# Nanobody substitutions against a MoaD/ThiS family protein

The target is a MoaD/ThiS family protein from Verrucomicrobiales.

Target sequence: MTVTIHYKGQIATEVGSSTEDLKFDEPIYLIGILKALSDKGTEAINDFIFDEKGQPTRSLLVLVNDEQVIDFQKTLISDDCVISLLPPIAGG

Starting nanobody, numbered sequentially along the chain: EVQLVESGGGLVKPGGSLRLSCAASGFTFSYYGMAWFRQAPGKEREFVSKIRRSGRTEYADSVKGRFTISRDNAKNSLYLQMNSLRAEDTAVYYCARKNYYTVDDGFIWGQGTLVTVSS

All structures and outcomes here are computational predictions, with no laboratory measurement behind them.

## Step 1. Position 105

The binder receives glutamine in place of Asp105, a CDR3 residue that forms a salt bridge with target Lys35. For binding, the substitution is predicted to be neutral, and the starting design is retained. Glutamine loses the bridge but still rests against the lysine, suggesting that this charge pair adds little.

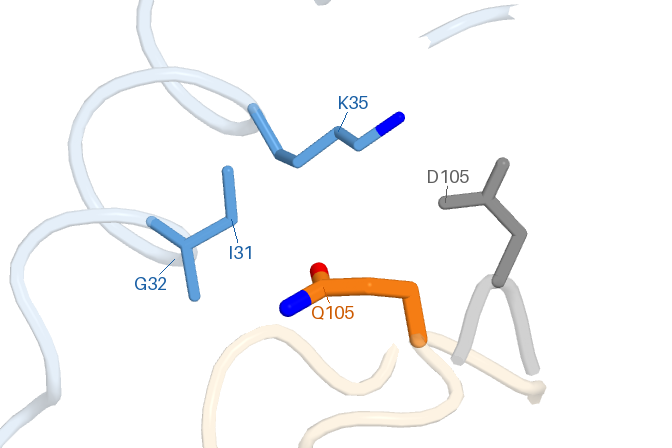
Glutamine (orange) in place of Asp105 (gray), with target Ile31, Gly32 and Lys35 (blue). Each close-up shows one of several predicted models, with close polar atoms joined by dashes; the text follows the consensus of the predictions, so the two can differ.

## Step 2. Positions 27 and 101

This step puts histidine in place of Phe27 (CDR1), which grazes target Asp25, and threonine in place of Tyr101 (CDR3), which hydrogen-bonds to that aspartate's backbone and lies against target Glu26 and Ile28. Relative to the starting design, the pair weakens the predicted association and is dropped. No reliable binding geometry emerges, so lost aromatic packing is only a possible cause.

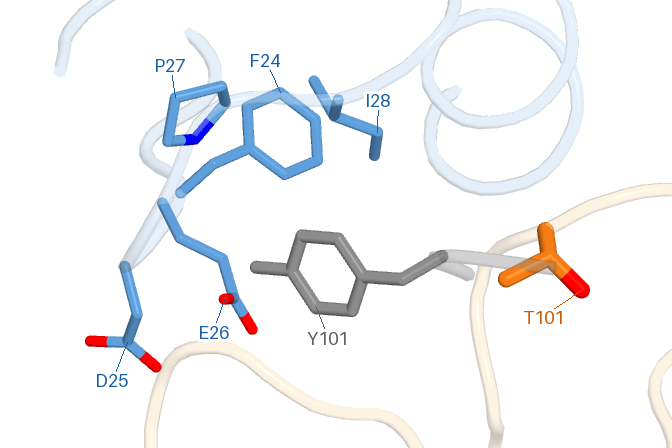
Threonine in place of Tyr101, overlaid on the earlier pose, with target Phe24 to Ile28.

## Step 3. Positions 53 and 104

The binder takes glycine in place of Arg53 (CDR2) and alanine in place of Asp104 (CDR3). The arginine touches target Lys40 and hydrogen-bonds to the backbone of target Lys23; the aspartate has no lasting contact. With both present, predicted binding appears unaffected, and neither is kept. Binder Gly53 and Ser54 form backbone hydrogen bonds with target Asp39, while binder Thr28 loses its bonds to target Asp25. Such gains and losses may cancel.

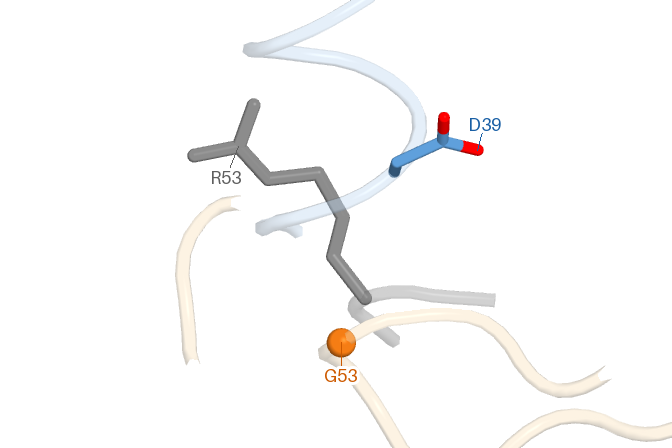
Glycine in place of Arg53 beside target Asp39, with the old binder overlaid on the new pose.

## Step 4. Positions 27 and 52

Here glutamine stands in place of Phe27 and lysine in place of Arg52 (CDR2). The phenylalanine brushes target Asp25, and the arginine target Ser38 and Asp39. Once both are introduced, the binder is expected to bind more loosely, so they are discarded. The pose is uncertain, and the faint original contacts do not explain the decline.

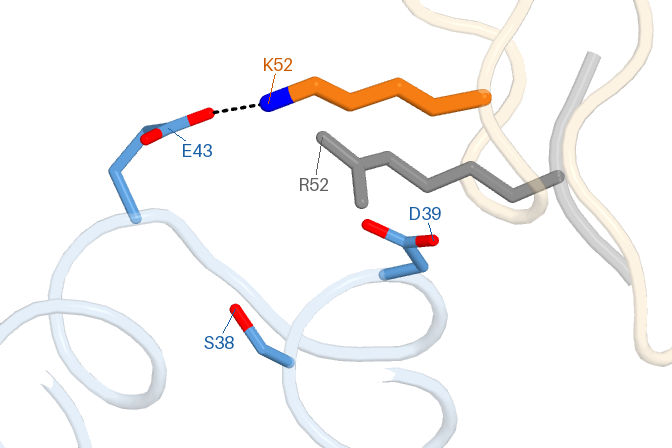
Lysine in place of Arg52, with target Ser38, Asp39 and Glu43.

## Step 5. Positions 98 and 100

CDR3 receives glycine in place of Lys98, which just reaches target Asp39, and glutamate in place of Tyr100, which lies against target Lys35, Ala36 and Asp39 and hydrogen-bonds to the last. For binding, the pair is predicted to be strongly detrimental and is rejected. No dependable pose results. Glutamate may repel the aspartate, and glycine may loosen the loop.

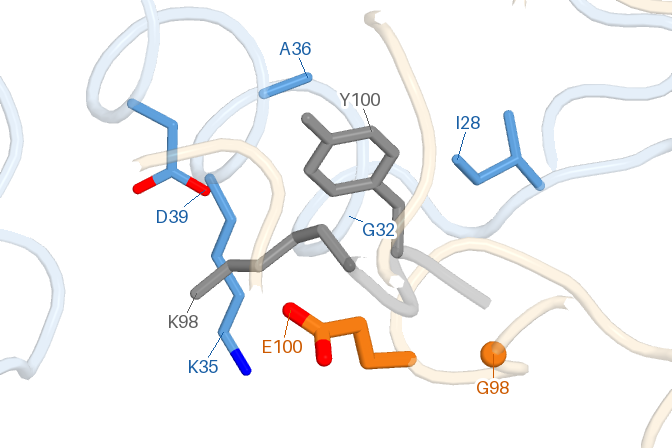
Glutamate in place of Tyr100 and glycine in place of Lys98, with target Lys35, Ala36 and Asp39.

## Step 6. Positions 53 and 103

This step puts isoleucine in place of Arg53, which contacts target Lys23 and Lys40, and proline in place of Val103 (CDR3), whose backbone hydrogen-bonds to target Lys35. Relative to the starting design, the pair strengthens the predicted association and is carried forward. Binder Ile53 gives up the bond to target Lys23 but still meets Lys40, and the proline preserves the backbone bond. Isoleucine may suit the lysine's hydrocarbon stem and proline may stiffen CDR3, but their contributions cannot be separated.

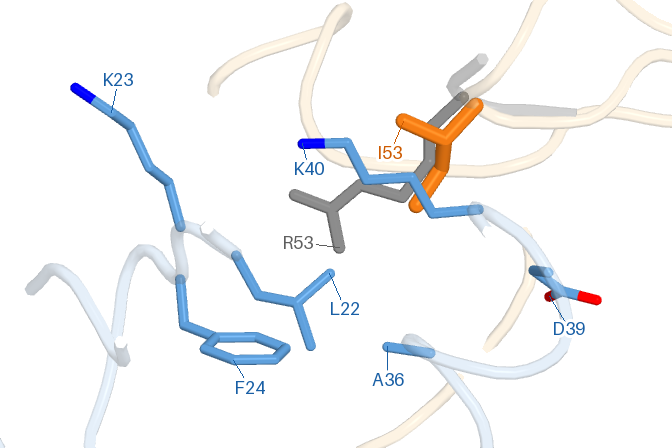
Isoleucine in place of Arg53, with target Lys23, Asp39 and Lys40.

## Step 7. Positions 28 and 107

The binder takes histidine in place of Thr28 (CDR1), which hydrogen-bonds to target Asp25 through backbone and side chain, and tryptophan in place of Phe107 (CDR3), which has no stable target contact. In their presence, predicted binding appears enhanced, and both are kept. Histidine retains the bonds and adds packing against the aspartate, while binder Tyr101 gains contact with target Phe24. This closer fit may help, although tryptophan, still without a steady contact, could act indirectly.

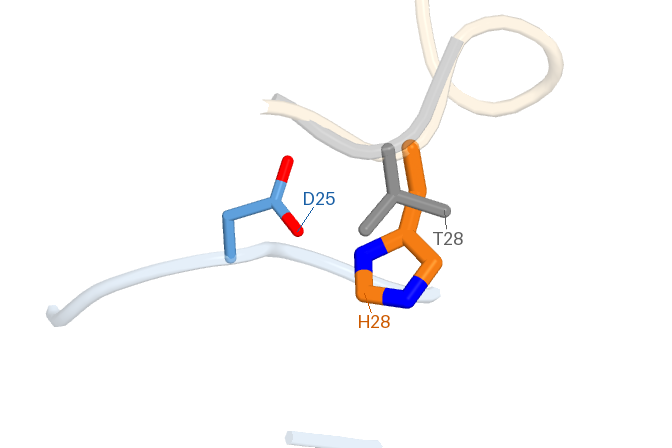
Histidine in place of Thr28, with target Asp25.

## Step 8. Positions 53 and 56

CDR2 receives leucine in place of Ile53, which rests on target Asp39 and Lys40, and phenylalanine in place of Arg56, which pairs with target Glu43 and hydrogen-bonds to the target backbone at Ser38 and Gly41. Once both are made, the binder is expected to bind more loosely than the best design so far, and neither is kept. Leucine preserves the packing, whereas phenylalanine makes no lasting contact, so losing the arginine's polar bonds is the likelier cause.

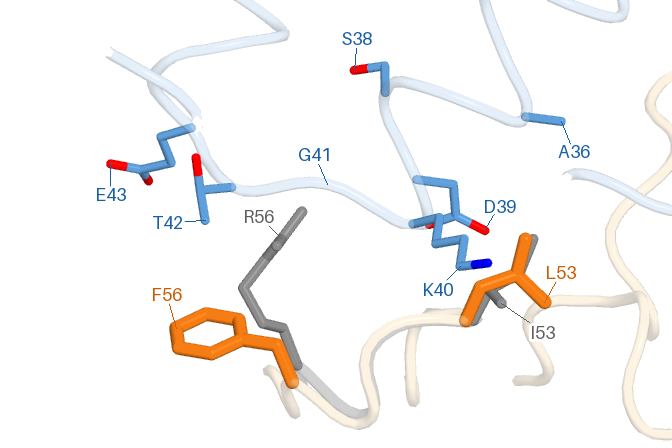
Leucine in place of Ile53 and phenylalanine in place of Arg56, with target Ser38 to Glu43.

## Step 9. Positions 27 and 101

Here tyrosine stands in place of Phe27, which grazes target Asp25, and threonine in place of Tyr101, which now contacts target Phe24 through Ile28. For predicted binding, the pair is strongly detrimental and is dropped. Binder Tyr27 remains marginal, and Thr101 reaches only target Glu26. Threonine is probably too short to cover this stretch, and new contacts elsewhere, including a salt bridge from binder Arg97 to that glutamate, do not compensate.

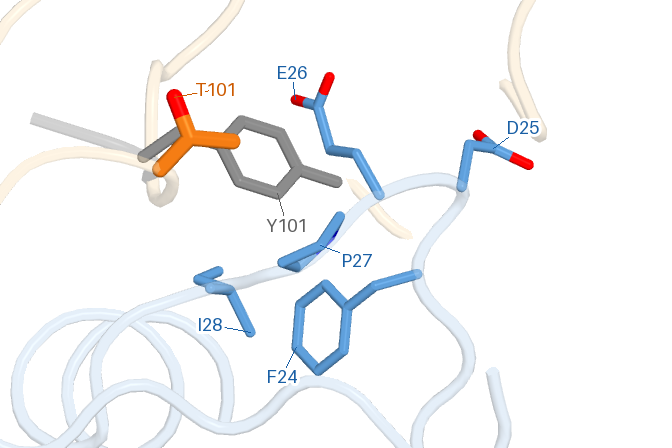
Threonine in place of Tyr101, with target Phe24 to Ile28.

## Step 10. Position 31

CDR1 receives alanine in place of Tyr31, which lies across target Lys23, Phe24 and Asp25. Relative to the best design so far, this greatly weakens the predicted association and is rejected. Alanine holds no steady contact, and binder Tyr32 loses its packing against target Asp25. The ring at position 31 thus seems both to cover the target and to position its neighbour.

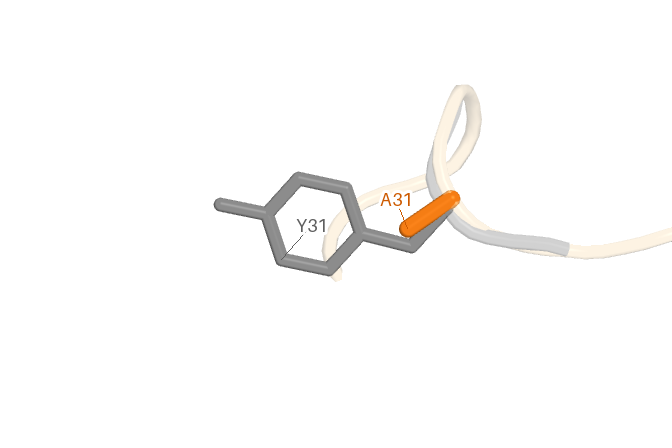
Alanine in place of Tyr31, with the old binder overlaid on the new pose.

## Step 11. Positions 52 and 100

This step puts proline in place of Arg52, now resting against target Asp39, and asparagine in place of Tyr100, which covers the target helix at Gly32, Lys35, Ala36 and Asp39. With both present, predicted binding appears sharply diminished, and they are discarded. The binder cannot be placed reliably. Asparagine may be too small to cover the helix, and proline may distort CDR2.

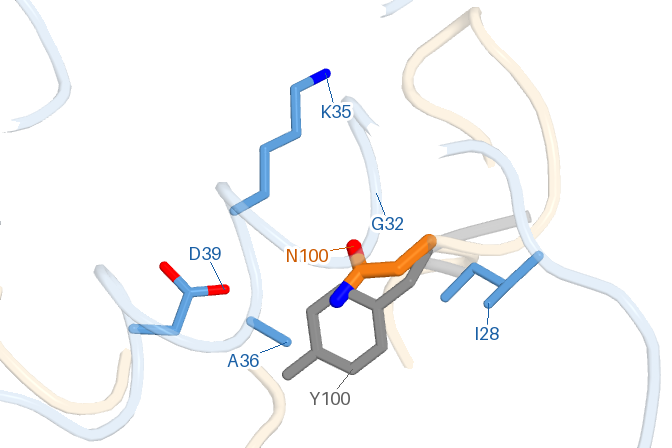
Asparagine in place of Tyr100, with target Gly32, Lys35, Ala36 and Asp39.

## Step 12. Position 33

CDR1 receives alanine in place of Gly33, which has no consistent target contact. Once this substitution is made, the binder is expected to bind more tightly, and it is carried forward. Alanine sits against target Asp39, which also gains a salt bridge with binder Lys50. The methyl group plausibly fills a small gap and steadies the loop.

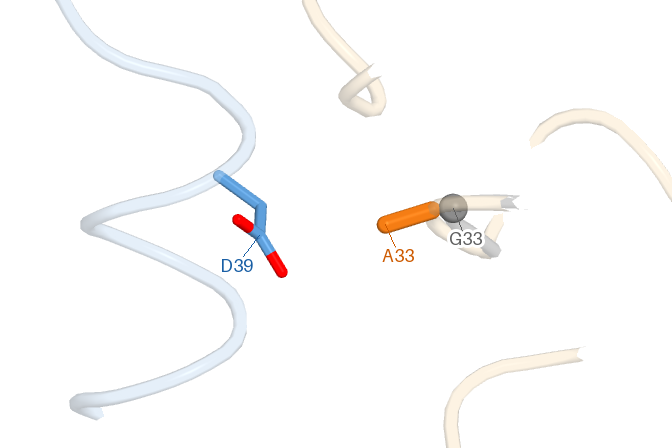
Alanine in place of Gly33, with target Asp39.

## Step 13. Positions 52 and 53

The binder takes lysine in place of Arg52, now salt-bridged to target Asp39, and arginine in place of Ile53, which touches target Asp39 and Lys40 and shares a backbone hydrogen bond with the former. For binding, the pair is predicted to be strongly detrimental and is dropped. Both new residues touch the aspartate, but the salt bridge and the backbone bonds from binder positions 53 and 54 disappear. Positive charge alone seems insufficient without the appropriate shape.

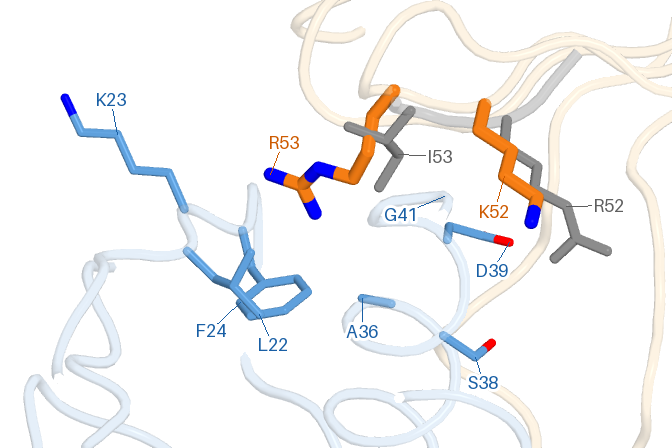
Arginine in place of Ile53 and lysine in place of Arg52, with target Lys23, Ser38 and Asp39.

## Step 14. Positions 27 and 103

Here valine stands in place of Phe27, which brushes target Asp25, and glycine in place of Pro103, whose backbone bonds to target Lys35. Relative to the best design so far, the pair greatly weakens the predicted association and is rejected. Valine remains peripheral, glycine loses the bond, and binder Tyr32 loses packing against target Asp25. A more flexible CDR3, a less supported CDR1, or both could be responsible.

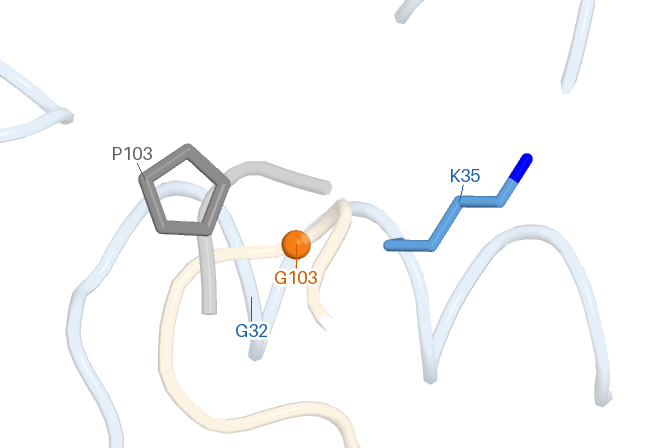
Glycine in place of Pro103 near target Gly32 and Lys35, with the old binder overlaid on the new pose.

## Step 15. Positions 28 and 106

This step puts serine in place of His28, which touches and hydrogen-bonds to target Asp25, and serine in place of Gly106 (CDR3), which has no stable contact. In their presence, predicted binding appears diminished, and neither is kept. Neither serine engages the target steadily, and binder Tyr31 and Tyr32 lose interactions with target Asp25. This suggests a loosened CDR1, although position 106 may contribute.

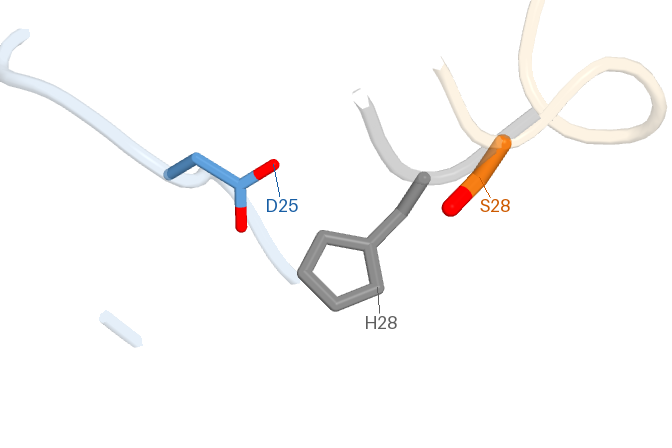
Serine in place of His28, with target Asp25.

## Step 16. Positions 56 and 100

The binder takes glutamine in place of Arg56, the salt-bridge partner of target Glu43, and lysine in place of Tyr100, which lies along the target helix and bonds to its Asp39. Once both are introduced, the binder is expected to bind far more loosely, and they are discarded. No trustworthy pose emerges, but losing the charge pair, the aromatic surface or both is a plausible cause.

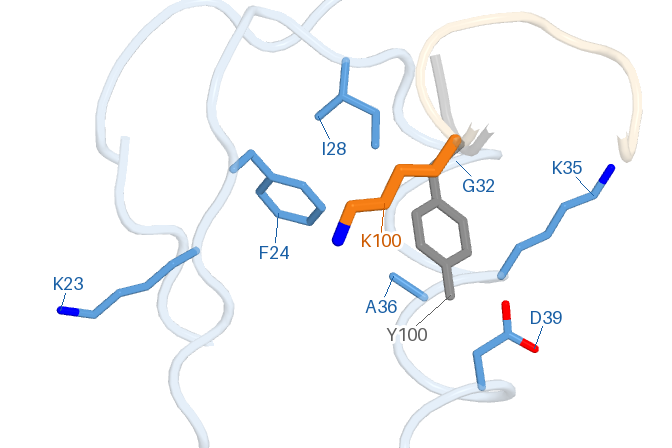
Lysine in place of Tyr100, with target Gly32, Lys35, Ala36 and Asp39.

## The final design and what the predictions favor

The best design overall comes from step 12: EVQLVESGGGLVKPGGSLRLSCAASGFHFSYYAMAWFRQAPGKEREFVSKIRISGRTEYADSVKGRFTISRDNAKNSLYLQMNSLRAEDTAVYYCARKNYYTPDDGWIWGQGTLVTVSS

It carries His28, Ala33, Ile53, Pro103 and Trp107, has a confidently modelled interface, and is predicted to bind far better than the starting design.

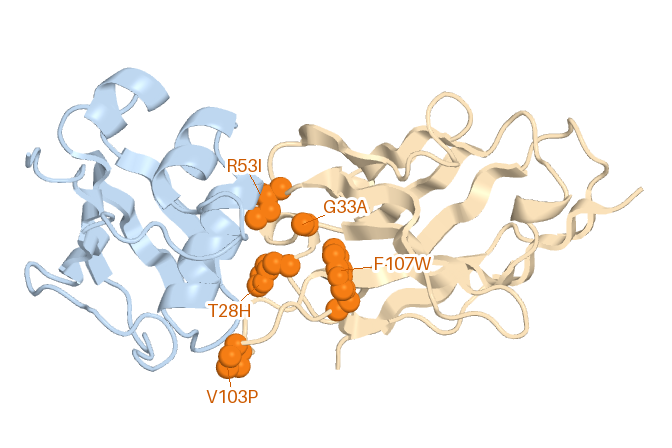
The final complex, with the target pale blue, the binder pale orange and side chains that differ from the start as orange spheres.

Along the target strand and loop from Lys23 to Ile28, the predictions favor rings that pack and hydrogen-bond: binder His28, Tyr31, Tyr32 and Tyr101. The evidence is clearest for Tyr31, the only one substituted alone.

On the target helix, they favor surrounding Asp39 with binder Tyr100, a small Ala33, the positive Lys50 and Arg52, and the backbone of Ile53 and Ser54. Isoleucine also offers a hydrophobic surface to target Lys40, while binder Arg56 pairs with target Glu43. Binder Pro103 presents a constrained backbone to target Lys35, whose salt bridge with binder Asp105 appears dispensable.

The predictions disfavor non-aromatic residues at binder positions 31, 100 and 101, replacement of Arg52 or Arg56, serine at 28 and glycine at 103. Every variant lacking binder Phe27 also fares worse, despite its slight contact. Apart from position 31, these cautions rest on paired substitutions, so individual effects remain uncertain.